Side-chain replacements in a minibinder against a Pseudomonas DUF3630 protein

The target is a DUF3630 domain-containing protein from Pseudomonas.

Target sequence: MLTIEISEIADWKYFESVAQVLEEGLGGYWKVRNDGLDQRYWDLAVGEQTLTLHLEHYLGISVLIPDNADETAQRVHMLLNVSRSLRG

Starting minibinder sequence: SEAAVQRFTERYVGVTRAIYQAQADGSPEAVIDSLASEHKNLMREVIATLTLDEFREFMRRVIALL

Structure prediction before any mutation:
Amino acid sequence: MLTIEISEIADWKYFESVAQVLEEGLGGYWKVRNDGLDQRYWDLAVGEQTLTLHLEHYLGISVLIPDNADETAQRVHMLLNVSRSLRG
Amino acid sequence: SEAAVQRFTERYVGVTRAIYQAQADGSPEAVIDSLASEHKNLMREVIATLTLDEFREFMRRVIALL
Repeated sequence: MLTIEISEIADWKYFESVAQVLEEGLGGYWKVRNDGLDQRYWDLAVGEQTLTLHLEHYLGISVLIPDNADETAQRVHMLLNVSRSLRG
Repeated sequence: SEAAVQRFTERYVGVTRAIYQAQADGSPEAVIDSLASEHKNLMREVIATLTLDEFREFMRRVIALL
């Protein structure tokens, strides 16, 4: 799987902000939203691909993308780079 | 593979419960930090080893158990 690291801090509020940027920017819909004690994973369906926004308490926040989805990975990089610039 | 998913699930739940127990016991911060580091390294190993479909199944199992 392709992995894009978003934050080393498992901030639930920031996770939701990133989720909104991805949904709006990629034009997908949330297929799965599971929230556990130490993990959250939300699956965004974008066309025929599904990517996972993942939060794990000790790892932080990452986007997990299928190996064959380089174009989707590039779009995620573009969206989060702009979003992170505005936030930081 | 199924065996890898199950083995990682058991390891993840085990380390997570060990952290919960150490916190409940009032263990020294260094002990908790060591367990947290092991947990983080385990997650990196999971991500490096499993396919995305296997990782989703791993996540489903750990959330159900914790």

Every structure and outcome described here is a computed prediction, and none comes from measurement.

The starting design is the first parent, and Arg56Met in its helix 3 is predicted to weaken binding. The arginine forms a salt bridge with target Asp43 and hydrogen bonds to Thr52 and the backbone of Thr50. Methionine has neither the charge nor the donors to do this, which may be why the variant cannot be placed reliably on the target.

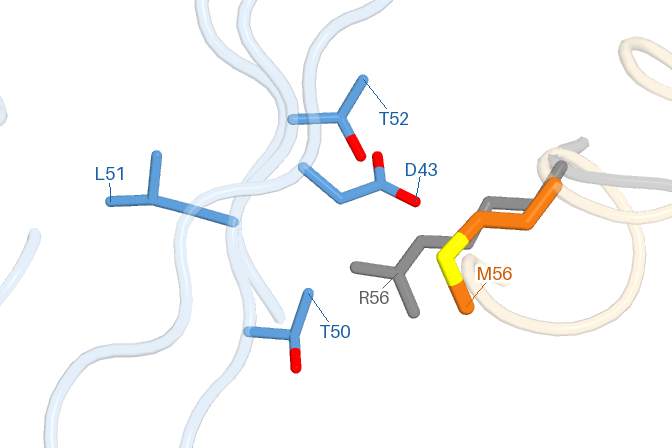
Arg56Met beside target Asp43, Thr50 and Thr52, with the old side chain in gray, the new one in orange and target residues in blue. Each close-up shows one of several predicted models, with close polar atoms joined by dashes; some don't hold up in repeat predictions, and the text doesn't count them.

Met43Tyr, in helix 2, comes out behind in the prediction. The methionine rests against target Glu56 and Leu59, whereas the variant has no trustworthy bound arrangement. A rigid ring may fit poorly where a flexible chain can adapt.

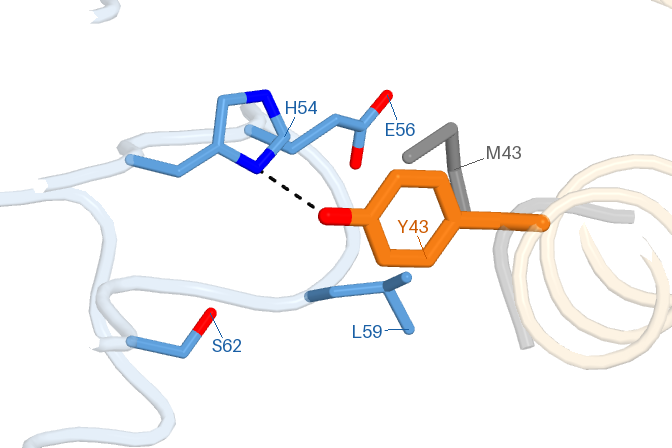
Met43Tyr with target His54, Glu56, Leu59 and Ser62.

With Lys40Phe, also in helix 2, predicted affinity is about the same. The lysine only grazes target Tyr58 and Leu59. Phenylalanine settles against Leu59, but this hydrophobic contact brings no evident gain, and the parent stays.

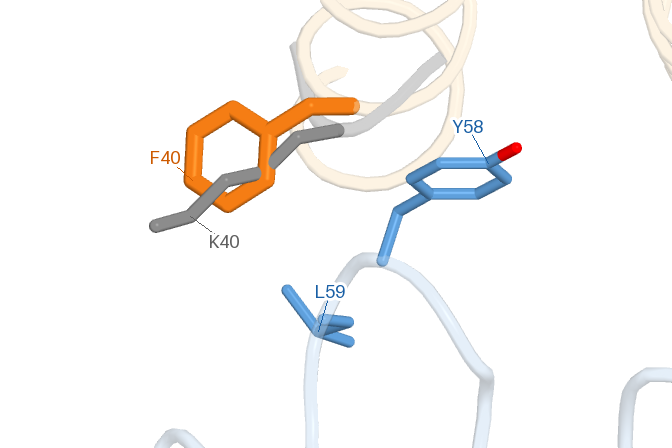
Lys40Phe near target Tyr58 and Leu59.

Next door, His39Lys leaves predicted binding essentially unchanged. Histidine hydrogen bonds to target Glu56 and lies against Tyr58; lysine keeps the Tyr58 contact and forms salt bridges with Asp38 and Glu56. Other helix 2 residues gain packing, but losses elsewhere, including the hydrogen bond from binder Tyr20 to target Asp38, may cancel the benefit.

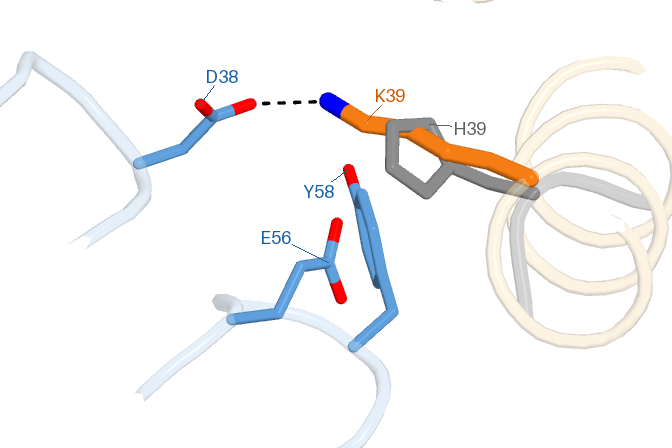
His39Lys with target Asp38, Glu56 and Tyr58.

His39Trp makes the design less likely to bind, by the model. Where the parent's histidine meets target Glu56 and Tyr58, the variant's placement is too uncertain to assign contacts. The bulky, uncharged indole may be a poor match for this acidic spot.

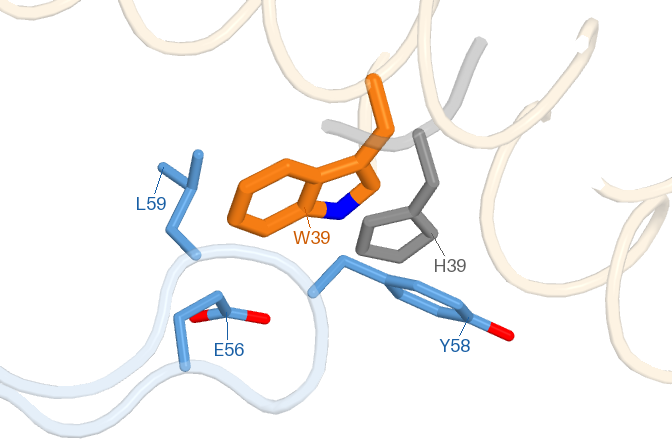
His39Trp alongside target Glu56, Tyr58 and Leu59.

Ile47Tyr, farther along helix 2, is predicted to strengthen binding greatly. Isoleucine hardly reaches target Met1, Thr3 and Leu59. Tyrosine extends across the target's strands, contacting Thr3, His54, Leu59, Ser62 and Leu64 and hydrogen bonding to His54, while binder Lys40 and Arg44 close in on target Leu59. Filling this underused space appears to outweigh some packing lost by binder Tyr12 and Met59. This variant becomes the parent.

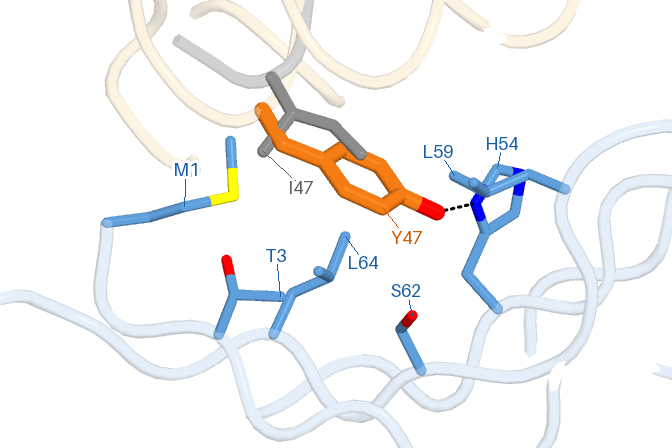
Ile47Tyr among target Met1, Thr3, His54, Leu59, Ser62 and Leu64.

Predicted affinity is lower with Tyr47Phe, which removes only the new tyrosine's hydroxyl. The ring retains most of its neighbors and adds target Met1, but loses both the packing and the hydrogen bond with His54. This suggests that the hydroxyl contributes beyond what the ring supplies, and tyrosine is kept.

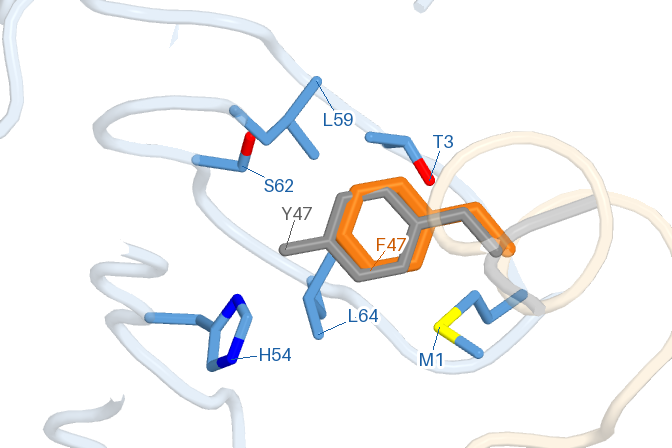
Tyr47Phe among target Met1, Thr3, His54, Leu59, Ser62 and Leu64.

Thr16Arg, in helix 1, comes out roughly level with the parent in the prediction and is not adopted. Threonine only brushes target Asp38, while arginine leans on it and forms a salt bridge. Binder Arg56 meanwhile loses its hydrogen bond to target Thr52. A new salt bridge need not pay, since both charges must shed water to form it.

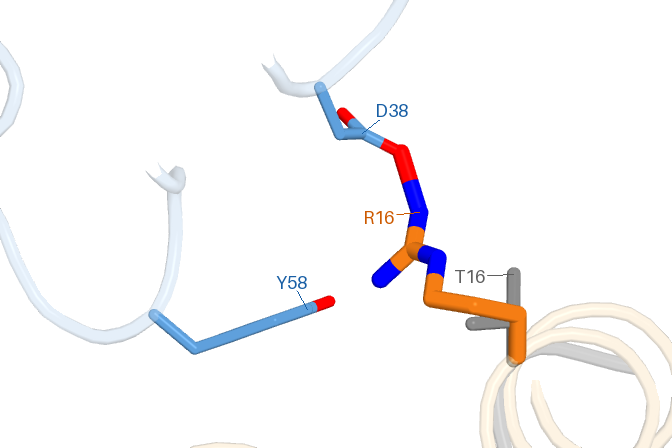
Thr16Arg near target Asp38 and Tyr58.

In helix 2, Ala36Arg is predicted to destabilize the complex. Both side chains contact target Tyr58. The hydrogen bond from binder Arg56 to target Thr52 disappears, but it also does so with the neutral Thr16Arg, so the contacts give no clear explanation.

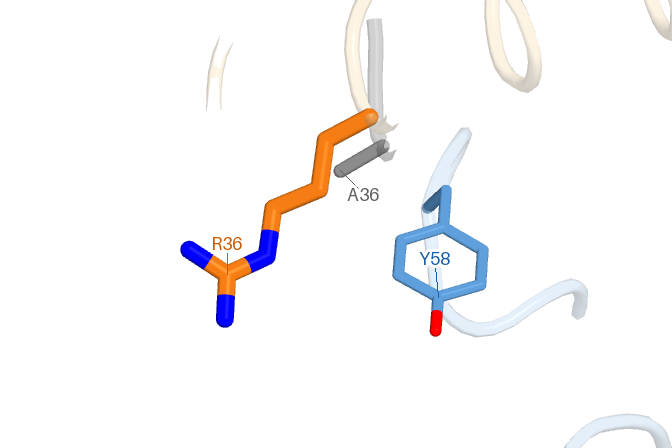
Ala36Arg beside target Tyr58.

The Leu52Pro variant, altered in helix 3, is less likely to bind, by the model. Leucine nestles against target Met1, Leu64, Ile65 and Pro66, and proline keeps only Met1. Binder Arg56 also loses its hydrogen bonds to target Thr50 and Thr52. The uncovered hydrophobic patch and these lost bonds probably cost more than is gained from a new backbone hydrogen bond between binder Tyr47 and target Met1.

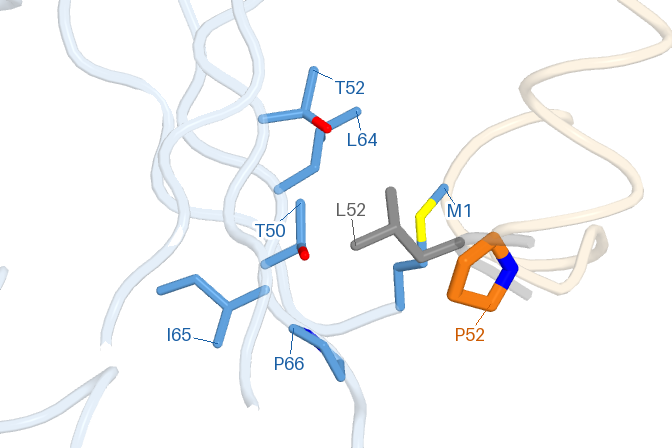
Leu52Pro with target Met1, Thr50, Thr52, Leu64, Ile65 and Pro66.

Arg56Asn lowers predicted affinity. Asparagine is polar but short and neutral, and it makes only glancing contact with target Asp43 and Thr52, giving up the arginine's salt bridge and hydrogen bonds. Taken with Arg56Met, this suggests that neither polarity nor length alone is enough here.

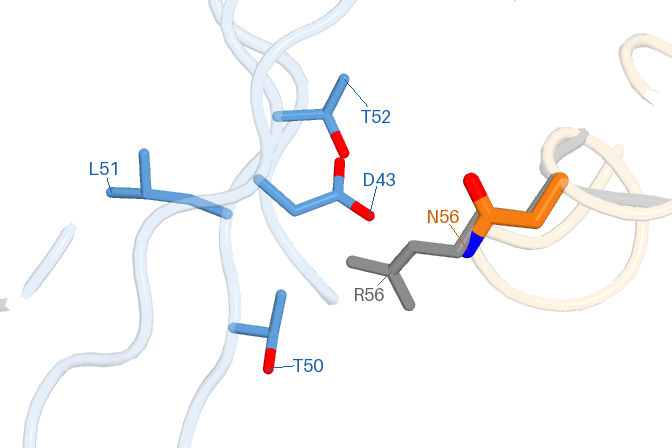
Arg56Asn facing target Asp43, Thr50, Leu51 and Thr52.

Leu52Arg falls behind the parent in the prediction. The new arginine leaves the leucine's hydrophobic patch to form a salt bridge with target Asp43 and hydrogen bonds to Thr52 and the Thr50 backbone. Binder Arg56 loses those same hydrogen bonds, so the variant seems to sacrifice packing for interactions the parent already has.

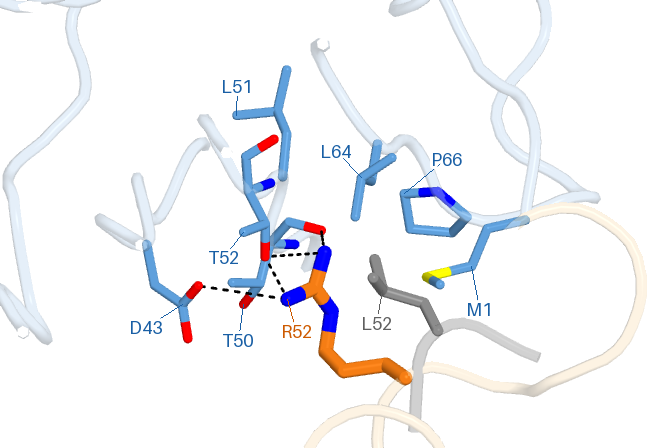
Leu52Arg with target Met1, Asp43, Thr50, Thr52, Leu64 and Pro66.

Val46Met, in helix 2, is predicted to weaken binding. Neither side chain does more than skim target Met1, though binder Met59 loses contact with target Gln39. The contacts at the replaced position do not explain the result.

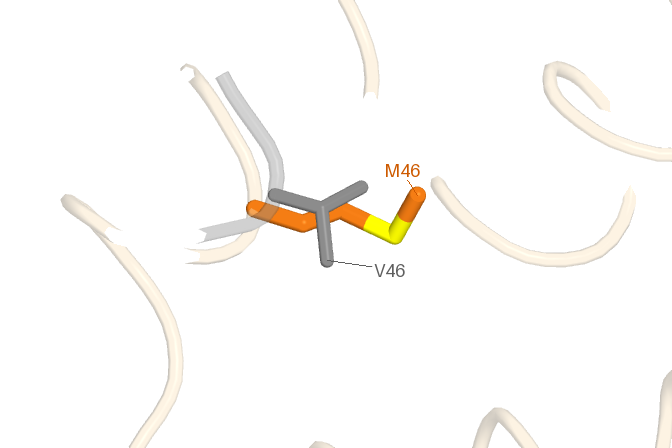
Val46Met, with no target residue close enough to be drawn.

With Met43Phe, predicted affinity is lower. Phenylalanine keeps the methionine's contact with target Glu56 but trades Leu59 for His54, and binder Tyr20 loses its hydrogen bond to target Asp38. Since tyrosine also fares poorly here, the aromatic ring itself is the likely difficulty.

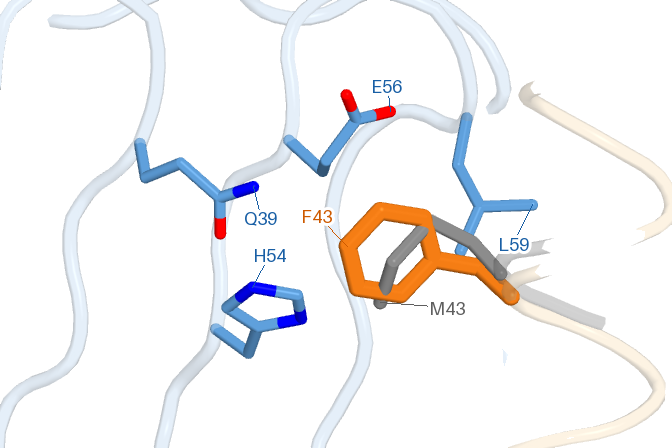
Met43Phe amid target Gln39, His54, Glu56 and Leu59.

Thr51Ile, in the loop before helix 3, is predicted to destabilize the complex. Both residues have only marginal contact with target Met1, and binder Arg56 again loses its bond to target Thr52, which leaves the cause unclear. Threonine often caps the start of a helix, something isoleucine cannot do, but that explanation is conjecture.

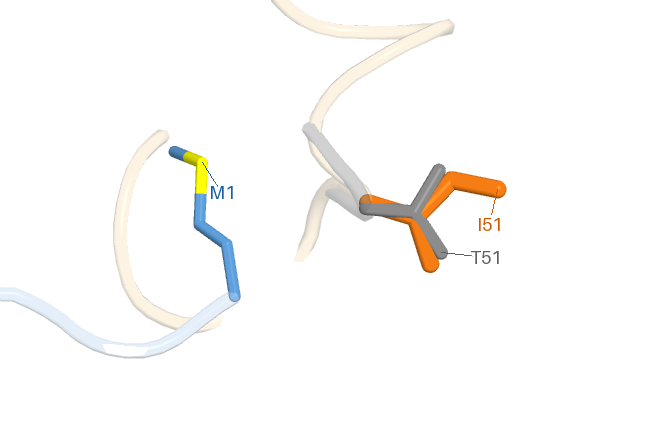
Thr51Ile near target Met1.

His39Arg comes out far ahead in the prediction. In place of the histidine's hydrogen bond to target Glu56, arginine forms salt bridges with Asp38 and Glu56 and lies against Asp38 as well as Tyr58. Binder Met43 also gains contact with target His54. Lysine makes the same salt bridges without benefit, so arginine's longer reach and broad guanidinium group may matter, although lysine's result comes from a parent without Tyr47. The new parent carries both Tyr47 and Arg39.

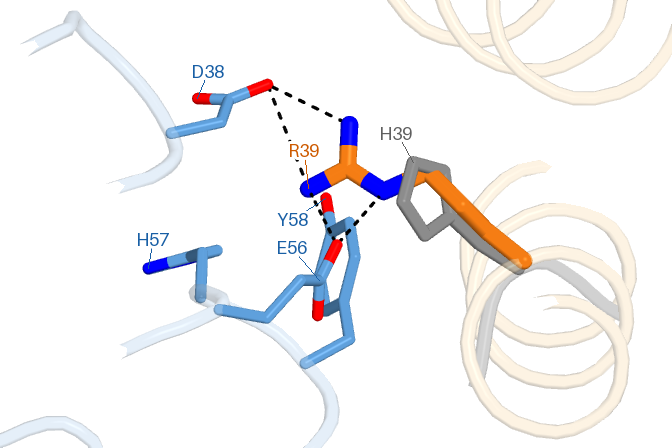
His39Arg with target Asp38, Glu56, His57 and Tyr58.

Phe55Trp, in helix 3, is predicted to stabilize the complex. The larger ring keeps the phenylalanine's contacts with target Met1, His54 and Leu64 and extends to Tyr41 and Thr52. Elsewhere, binder Arg44 gains a salt bridge with target Glu5, while binder Arg39 loses its packing against target Asp38 but keeps the salt bridge. Fuller coverage of the strands plausibly explains the gain, and Trp55 joins the parent.

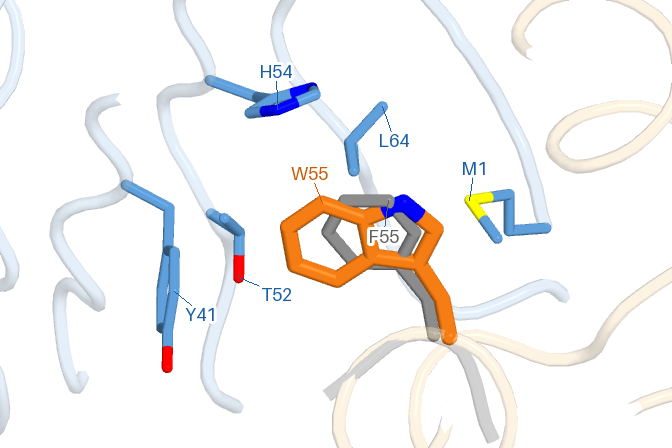
Phe55Trp among target Met1, Tyr41, Thr52, His54 and Leu64.

Made on this parent, Arg56Asn is again less likely to bind, by the model. The salt bridge to target Asp43 and the hydrogen bonds to Thr50 and Thr52 vanish, and binder Leu52 loses contact with target Ile65. Gains elsewhere apparently do not make this arginine dispensable, and it stays.

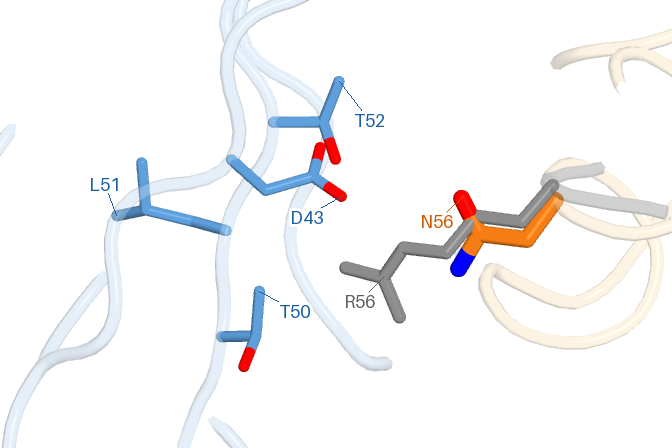
Arg56Asn beside target Asp43, Thr50, Leu51 and Thr52.

The best design combines His39Arg, Ile47Tyr and Phe55Trp. Its predicted affinity is far higher than that of the starting design, and its interface is modelled with confidence.

Final sequence: SEAAVQRFTERYVGVTRAIYQAQADGSPEAVIDSLASERKNLMREVYATLTLDEWREFMRRVIALL

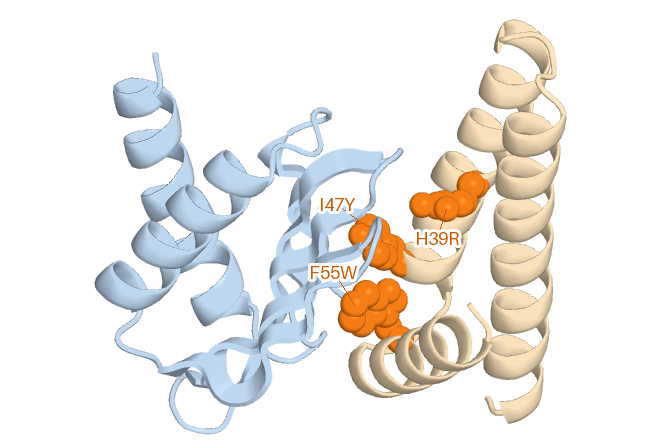
The whole final complex, with the target in pale blue, the binder in pale orange and the side chains that differ from the start as orange spheres.

For this target, the predictions favor a binder that covers the strands around target His54 and Leu64 with large aromatic side chains: tyrosine at binder position 47, with its hydroxyl bonding to His54, and tryptophan at position 55. They also favor arginine at position 39, pairing with target Asp38 and Glu56, and at position 56, engaging target Asp43, Thr50 and Thr52. Leucine at binder position 52 suits the target's hydrophobic patch of Met1, Leu64, Ile65 and Pro66, and flexible methionine suits position 43.

On the binder, the predictions disfavor phenylalanine or tyrosine at 43, tryptophan at 39, methionine or asparagine at 56, and proline or arginine at 52. Binder Ala36, Val46 and Thr51 are each preferred to the one alternative tried, though the last two scarcely meet the target. An added contact or salt bridge, as at binder positions 40 and 16, does not by itself raise predicted affinity.